# Mutations in a minibinder designed against a ketosteroid isomerase-like protein

The target was a ketosteroid isomerase-like protein from Actinomycetes. Its binding site lay across several strands and the adjoining loops.

Target sequence: MIAPGNIATKTMTHGEAMVRRYYECVDNNDVEGLVALFQPDAVYRRPGYPAMVGHAEMAAFYRGGRKFSGGAHAFTAVLDTGTHVAVHGEFAGTLHGGTSMTLRFADFFEVGADGLFSRRDTYYFAPLG

The starting design was a 63-residue minibinder that faced this site with two helices.

Starting sequence: SDDEIDFLLRELSDQKQFARFVLLKILNSPNIDEEEKKEAIEIFEEAFENYDEQREILKRMKS

The two are predicted to dock like this:
Amino acid sequence: MIAPGNIATKTMTHGEAMVRRYYECVDNNDVEGLVALFQPDAVYRRPGYPAMVGHAEMAAFYRGGRKFSGGAHAFTAVLDTGTHVAVHGEFAGTLHGGTSMTLRFADFFEVGADGLFSRRDTYYFAPLG
Amino acid sequence: SDDEIDFLLRELSDQKQFARFVLLKILNSPNIDEEEKKEAIEIFEEAFENYDEQREILKRMKS
């Protein structure tokens, strides 16, 4: 029997709310809602690829450059420092050919003074064979 | 080209610096408990492994 360990009154920070809204937009294919969370000159990075800068490049990636046609994010950690948010979780995605796969991911966000993301770096990990 | 690979290696270095900075912010945050800080360290270890793998791939692509 697990004792009730949940203290119910955890207030969600702005950074947590922004990050959860970001993944909601991604999972619902809401590209306009997604880019609106970022500053106009925000930087989006993936290891081993050139940075995407600004709304147009990010929108183009989500509209047709992304290898996944859809999916859902689930979180194991969302850690907000007030200026930066670290996220760890799993993404269950569908490739454009219809094949499903699961990836573990880590994302790091910077939140600017205006409350919008100024930067997102993403790391994902292939499943072990 | 080697110039494109060097650009990507610089981009990877900046990404590693950013991840280190976020770790320091987490470890110094009064609102993040010790178990959450341990999770953050695991996140950075996975990110550093991914960075190191991509860095080695890029290095092998140079002439």

All structures and binding outcomes here were computed, and none was checked by experiment. Each step mutated the best design so far and was compared with it. Only variants predicted to bind better were carried forward.

## Isoleucine 26 to leucine

Our model suggested that mutating isoleucine 26 to leucine hindered recognition of the target. In the first helix, the isoleucine had rested against the target's Thr81, whereas the variant could not be placed reliably. Since these side chains are isomers, shape may have mattered more than hydrophobicity.

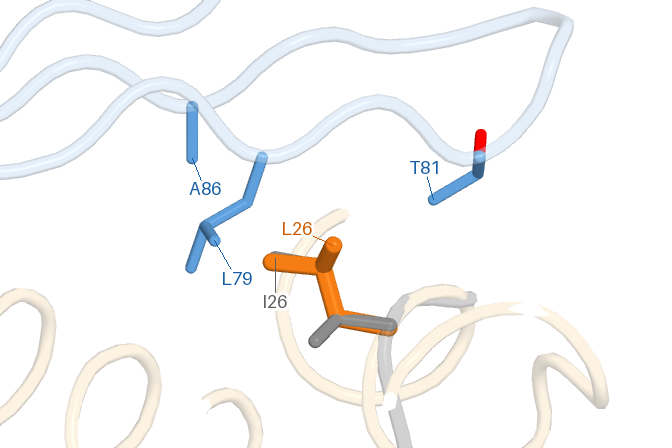
Isoleucine 26 to leucine, with the old side chain in gray, the new one in orange, and target residues Leu79, Thr81 and Ala86 in blue. Only one of the repeated predictions is pictured each time, with dashes for its possible hydrogen bonds; some don't hold up in repeat predictions, and the text doesn't count them.

## Lysine 25 to asparagine

With lysine 25 mutated to asparagine, predicted binding was worse. This neighboring lysine had also leaned on the target's Thr81, and again no dependable binding mode emerged. Asparagine is shorter, uncharged and less suited to a helix, any of which could have contributed.

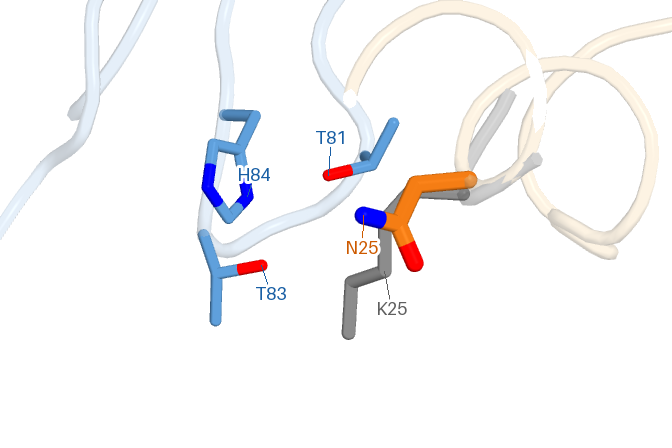
Lysine 25 to asparagine, beside target residues Thr81, Thr83 and His84.

## Tyrosine 51 to isoleucine

Next to the best design so far, the tyrosine 51 to isoleucine variant was predicted to bind far better. The tyrosine, in the second helix, had made no consistent contact, but isoleucine packed against the target's Tyr123. A compact aliphatic group probably fitted that ring more closely.

Elsewhere, the binder's Ile26 reached target Leu79 and its Phe44 reached target Ala86. Its Asp14 stopped packing on target Arg45, its Val22 left target Phe108, and its Gln15 lost a backbone hydrogen bond with target Tyr123, suggesting that the helices had resettled. Ile51 was carried forward.

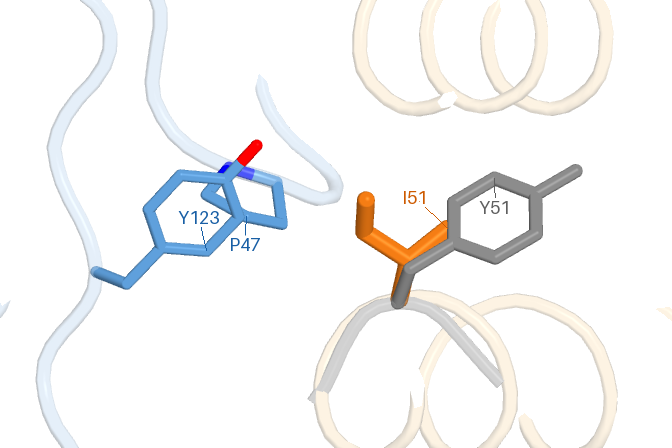
Tyrosine 51 to isoleucine, beside target residues Pro47 and Tyr123.

## Phenylalanine 18 to leucine and phenylalanine 44 to leucine

Mutating phenylalanines 18 and 44 to leucine reduced predicted binding sharply. From the first helix, Phe18 had covered the target's His84, Phe108, Glu110, Arg119 and Asp121. From the second, Phe44 had met the target's Ala86 and Phe108. The variant had no reliable placement, perhaps because leucine cannot replace a broad aromatic face, although the two effects could not be separated.

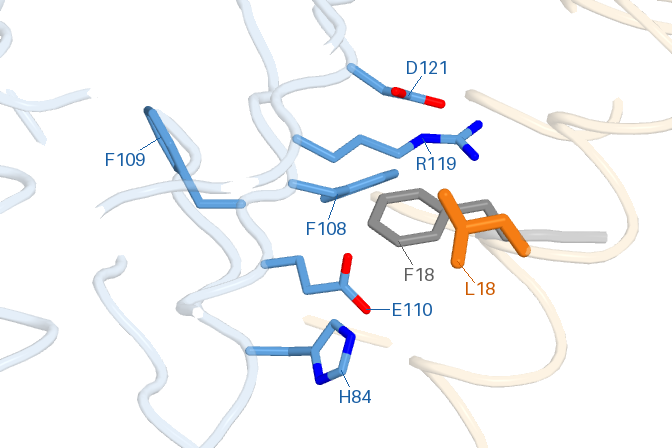
Phenylalanine 18 to leucine, overlaid on the earlier design's pose, with target residues His84, Phe108, Glu110, Arg119 and Asp121.

## Glutamate 11 to glutamine

Introduced into the best design so far, glutamate 11 to glutamine produced a large loss in predicted binding. This first-helix glutamate had formed a salt bridge with the target's Arg45. Glutamine instead hydrogen-bonded to that arginine and to the backbone of target Tyr49, while the binder's Leu8 left target Tyr49 and Pro50. New contacts from the binder's Gln15 and Ser29 apparently could not compensate. Because the two side chains are similar in size, the lost charge was the likeliest cause.

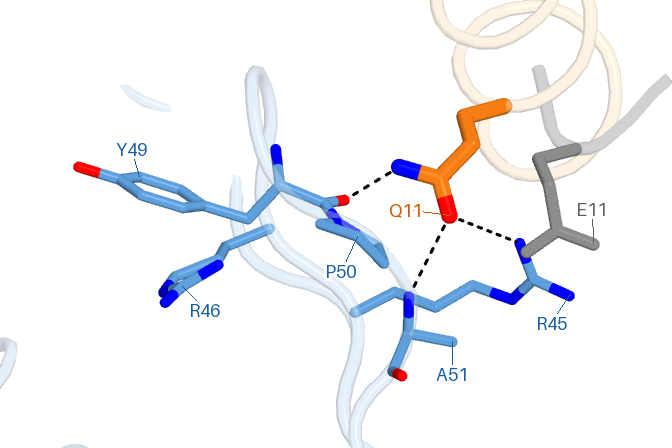
Glutamate 11 to glutamine, beside target residues Arg45, Tyr49 and Pro50.

## Glutamine 15 to leucine and asparagine 50 to histidine

For glutamine 15 to leucine with asparagine 50 to histidine, the prediction was that binding went down. Position 15 moved from the target's Arg45 and Pro47 to its Phe108, Asp121 and Tyr123. In the second helix, His50 kept the asparagine's packing on target Tyr123 and Phe125, but hydrogen-bonded to Tyr123 instead of the Tyr124 backbone. The binder's Asp14 also lost its salt bridge to target Arg119, so the added hydrophobic contact may have cost useful polar pairing.

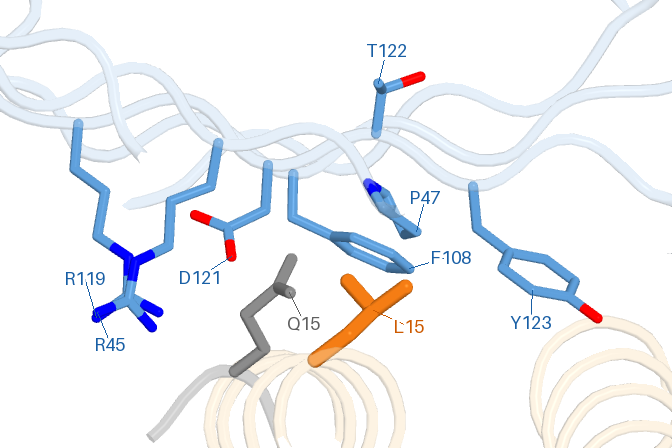
Glutamine 15 to leucine, beside target residues Arg45, Pro47, Phe108, Asp121 and Tyr123.

## Lysine 25 to leucine

Our model suggested that lysine 25 to leucine greatly hindered recognition. By this stage the lysine both packed on the target's Thr81 and hydrogen-bonded to its Thr83. Leucine kept the packing and reached target His84, but could not form the hydrogen bond. Together with the asparagine result, this suggested that reach and a polar tip both mattered.

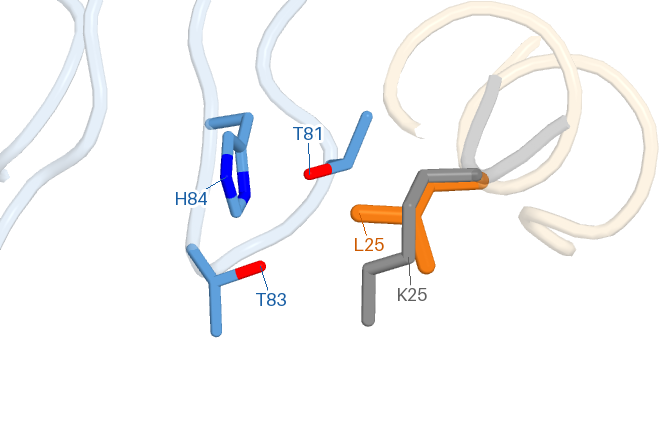
Lysine 25 to leucine, beside target residues Thr81, Thr83 and His84.

## Isoleucine 32 to alanine and alanine 47 to isoleucine

With isoleucine 32 mutated to alanine and alanine 47 to isoleucine, predicted binding was far worse. Ile32, in the binder's loop, had touched the target's Leu79, and Ala47, in the second helix, had sat against its Phe108 and Tyr123. The variant's position on the target was uncertain. Trimming the loop contact, crowding the aromatic rings, or both could have been responsible.

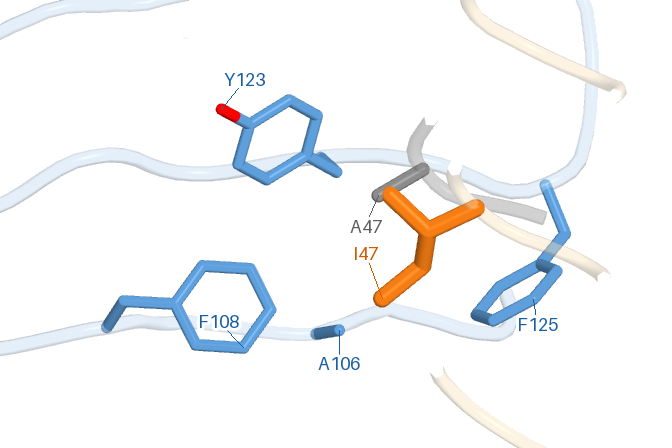
Alanine 47 to isoleucine, beside target residues Ala106, Phe108, Tyr123 and Phe125.

## Isoleucine 43 to leucine

Compared with the best design so far, the isoleucine 43 to leucine variant was expected to bind far worse. Leucine preserved this second-helix position's packing on the target's His88 and added contact with its Ala106. The contacts did not explain the loss, though moving the side chain's branch point may have spoiled the fit.

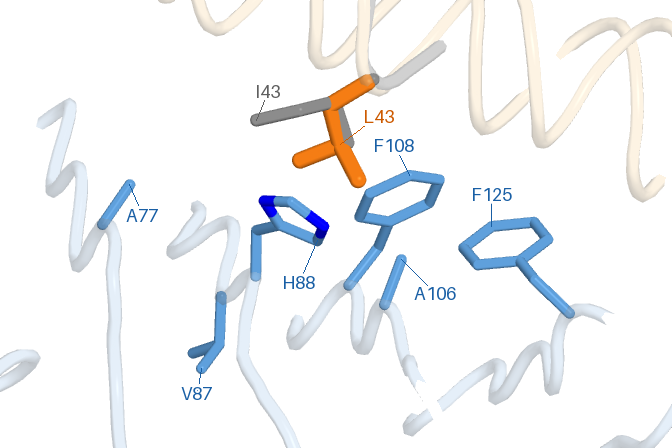
Isoleucine 43 to leucine, beside target residues His88, Ala106 and Phe108.

## Glutamate 11 to proline and isoleucine 32 to valine

Glutamate 11 to proline with isoleucine 32 to valine reduced modelled binding greatly. The original residues had paired with the target's Arg45 and packed on its Leu79, respectively, and the variant found no convincing pose. Proline removes the charge and tends to break helices, making it the likelier cause, but the shorter valine could have contributed.

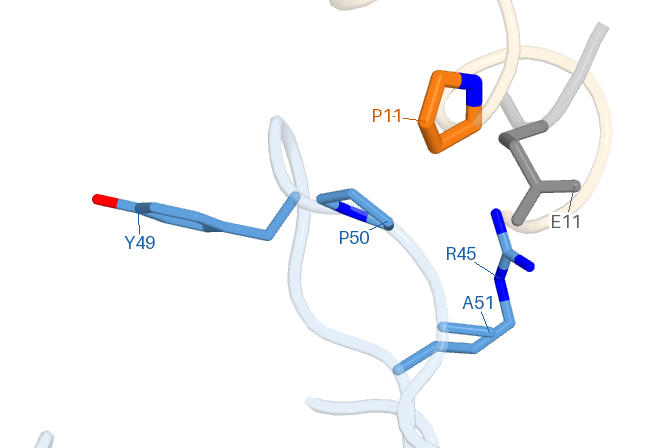
Glutamate 11 to proline, beside target residues Arg45, Tyr49, Pro50 and Ala51.

## Leucine 12 to tyrosine and lysine 25 to serine

Introducing leucine 12 to tyrosine and lysine 25 to serine produced a large loss in computed binding. In the first helix, Tyr12 kept the leucine's contact with target Pro47, and added packing on target Gly48 and a hydrogen bond to its backbone. Ser25 still touched target Thr81 but lacked the hydrogen bond to Thr83. The outcome matched the other replacements of Lys25, although the bulky tyrosine may have shared responsibility.

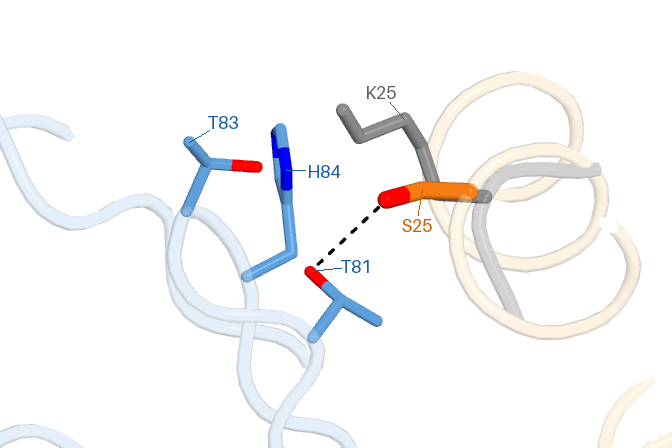
Lysine 25 to serine, beside target residues Thr81, Thr83 and His84.

## Phenylalanine 18 to valine

For phenylalanine 18 to valine, predicted binding was sharply down. Without the ring that had spanned the target's surface from His84 to Asp121, the binder could not be positioned with confidence. This mutation isolated position 18 and, consistent with the earlier leucine variant, suggested that the patch needed a large, flat side chain.

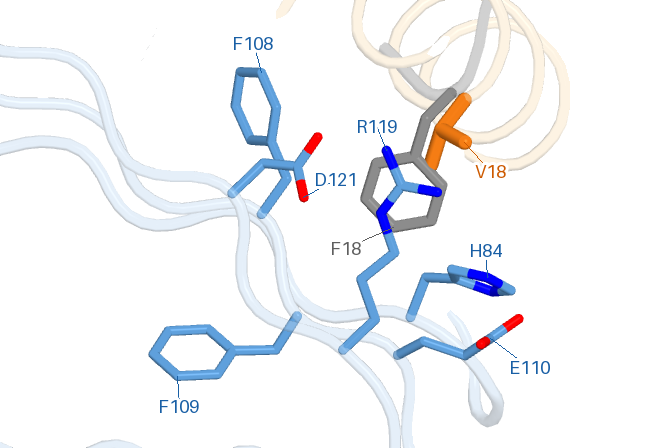
Phenylalanine 18 to valine, overlaid on the earlier design's pose, with target residues His84, Phe108, Glu110, Arg119 and Asp121.

## Isoleucine 43 to valine and isoleucine 57 to methionine

Our model suggested that isoleucine 43 to valine with isoleucine 57 to methionine enhanced recognition. Val43 kept the contact with the target's His88 and added its Phe125. Unlike leucine, valine shares isoleucine's branching near the backbone, and its smaller size may have allowed a closer fit. Position 57, further along the second helix, made no consistent target contact before or after, but an indirect effect remained possible. Both mutations were carried forward.

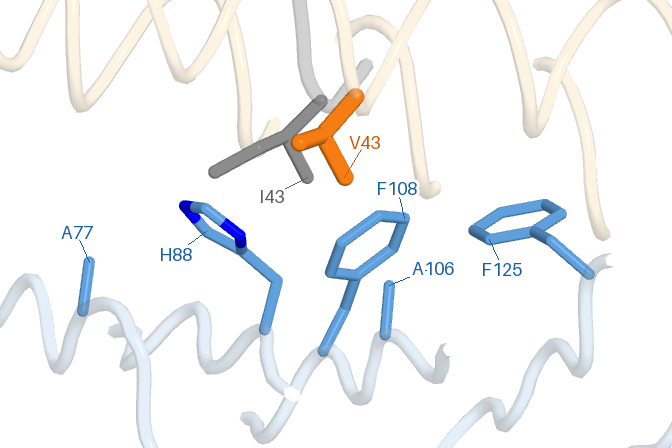
Isoleucine 43 to valine, beside target residues His88, Ala106 and Phe125.

## Leucine 12 to phenylalanine and aspartate 14 to serine

With leucine 12 mutated to phenylalanine and aspartate 14 to serine, predicted binding was much worse. Leu12 now lay against the target's Pro47 and Gly48, whereas phenylalanine touched only the proline. Asp14, also in the first helix, had formed salt bridges with target Arg45 and Arg119, while serine offered only hydrogen bonding to Arg119. Either the lost charge or the added bulk could account for the decline.

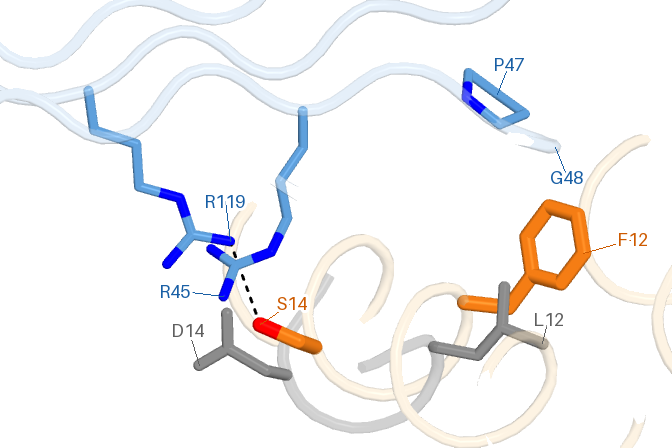
Leucine 12 to phenylalanine and aspartate 14 to serine, beside target residues Arg45, Pro47, Gly48 and Arg119.

## Glutamate 11 to glutamine and valine 22 to isoleucine

Next to the best design so far, the variant combining glutamate 11 to glutamine with valine 22 to isoleucine was predicted to bind far worse. Glutamine again reduced the salt bridge with target Arg45 to a hydrogen bond, and bonded to the target's backbone at Tyr49 rather than Ala51. In the first helix, Ile22 added target Phe108 to the valine's contact with His84. Glutamine alone had already been costly, so the isoleucine's own effect remained unclear.

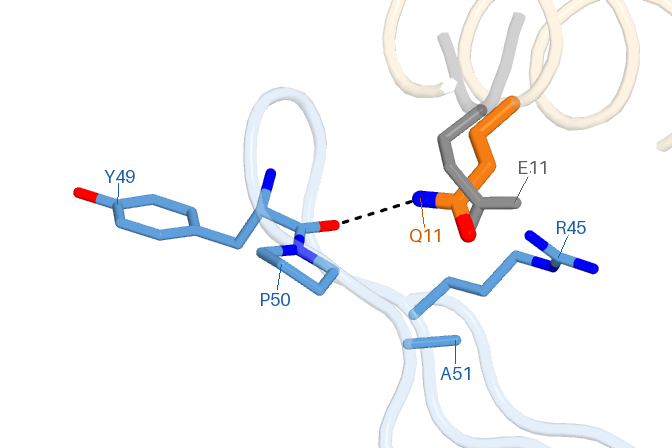
Glutamate 11 to glutamine, beside target residues Arg45, Tyr49 and Ala51.

## Aspartate 14 to glutamate and glutamine 54 to glutamate

Aspartate 14 to glutamate with glutamine 54 to glutamate did essentially nothing to predicted binding. Glu14 preserved the salt bridges with the target's Arg45 and Arg119, suggesting that charge mattered more than length. In the second helix, Glu54 touched target Pro47, where the glutamine had made no consistent contact. The binder's Gln15 lost a hydrogen bond to the backbone of target Arg46. Neither mutation was kept.

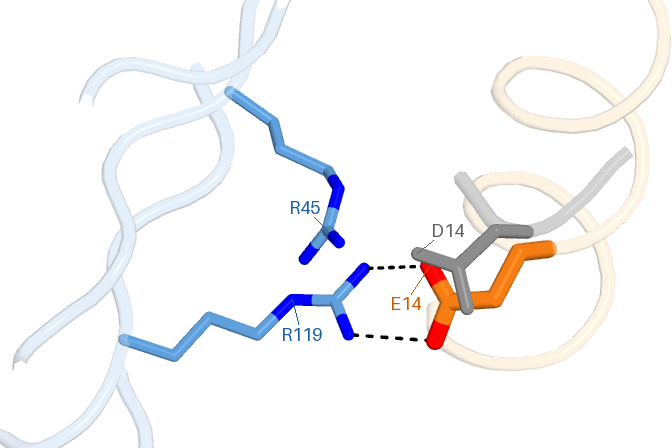
Aspartate 14 to glutamate, beside target residues Arg45 and Arg119.

## Alanine 19 to asparagine and alanine 47 to isoleucine

Introduced together, alanine 19 to asparagine and alanine 47 to isoleucine produced a large loss in predicted binding. The alanines, one on each helix, had both sat against the target's Phe108, with Ala47 also meeting its Tyr123. No trustworthy pose emerged. Larger side chains may have held the helices off this surface, though neither mutation was tested alone.

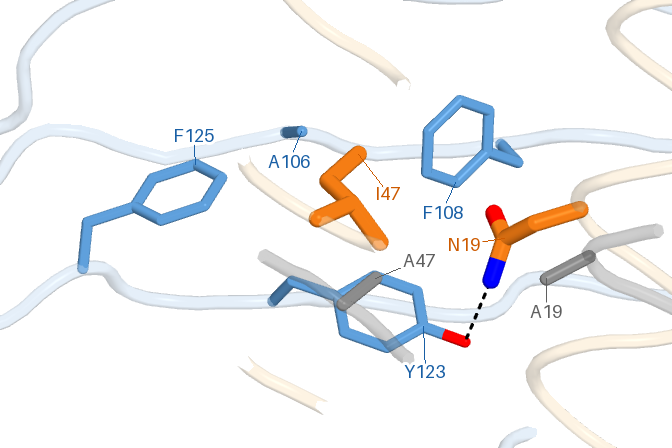
Alanine 47 to isoleucine and alanine 19 to asparagine, with target residues Ala106, Phe108, Tyr123 and Phe125.

## The final design and the target's preferences

The best design overall carried Val43, Ile51 and Met57. Its interface was modelled with confidence, and it was predicted to bind far better than the starting design.

Final sequence: SDDEIDFLLRELSDQKQFARFVLLKILNSPNIDEEEKKEAIEVFEEAFENIDEQREMLKRMKS

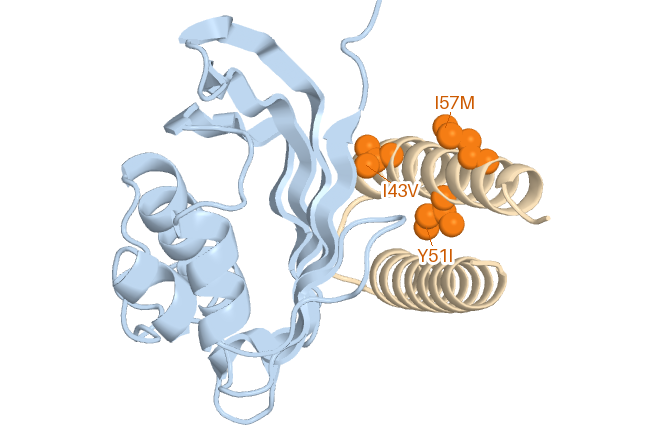
The final complex, with the target in pale blue, the binder in pale orange, and side chains that differ from the start as orange spheres.

The predictions favored an aromatic ring at binder position 18, spread over the target's Phe108 and its neighbors, and a compact hydrophobic residue at 51 against target Tyr123. They also favored acids facing the target's arginines: glutamate at 11 for Arg45 and, less certainly, aspartate or glutamate at 14 for Arg45 and Arg119. Along the target's Leu79 to Thr83 stretch, lysine was preferred at binder position 25 and isoleucine at 26. Position 43, against target His88, appeared to suit valine or isoleucine.

Evidence from paired mutations more tentatively supported keeping the binder's Leu12, Ala19, Ile32, Phe44 and Ala47. The changes to avoid, according to these predictions, were neutralizing the acids, shrinking Phe18, shortening Lys25, placing leucine at 26 or 43, and probably enlarging the alanines that faced the target's Phe108.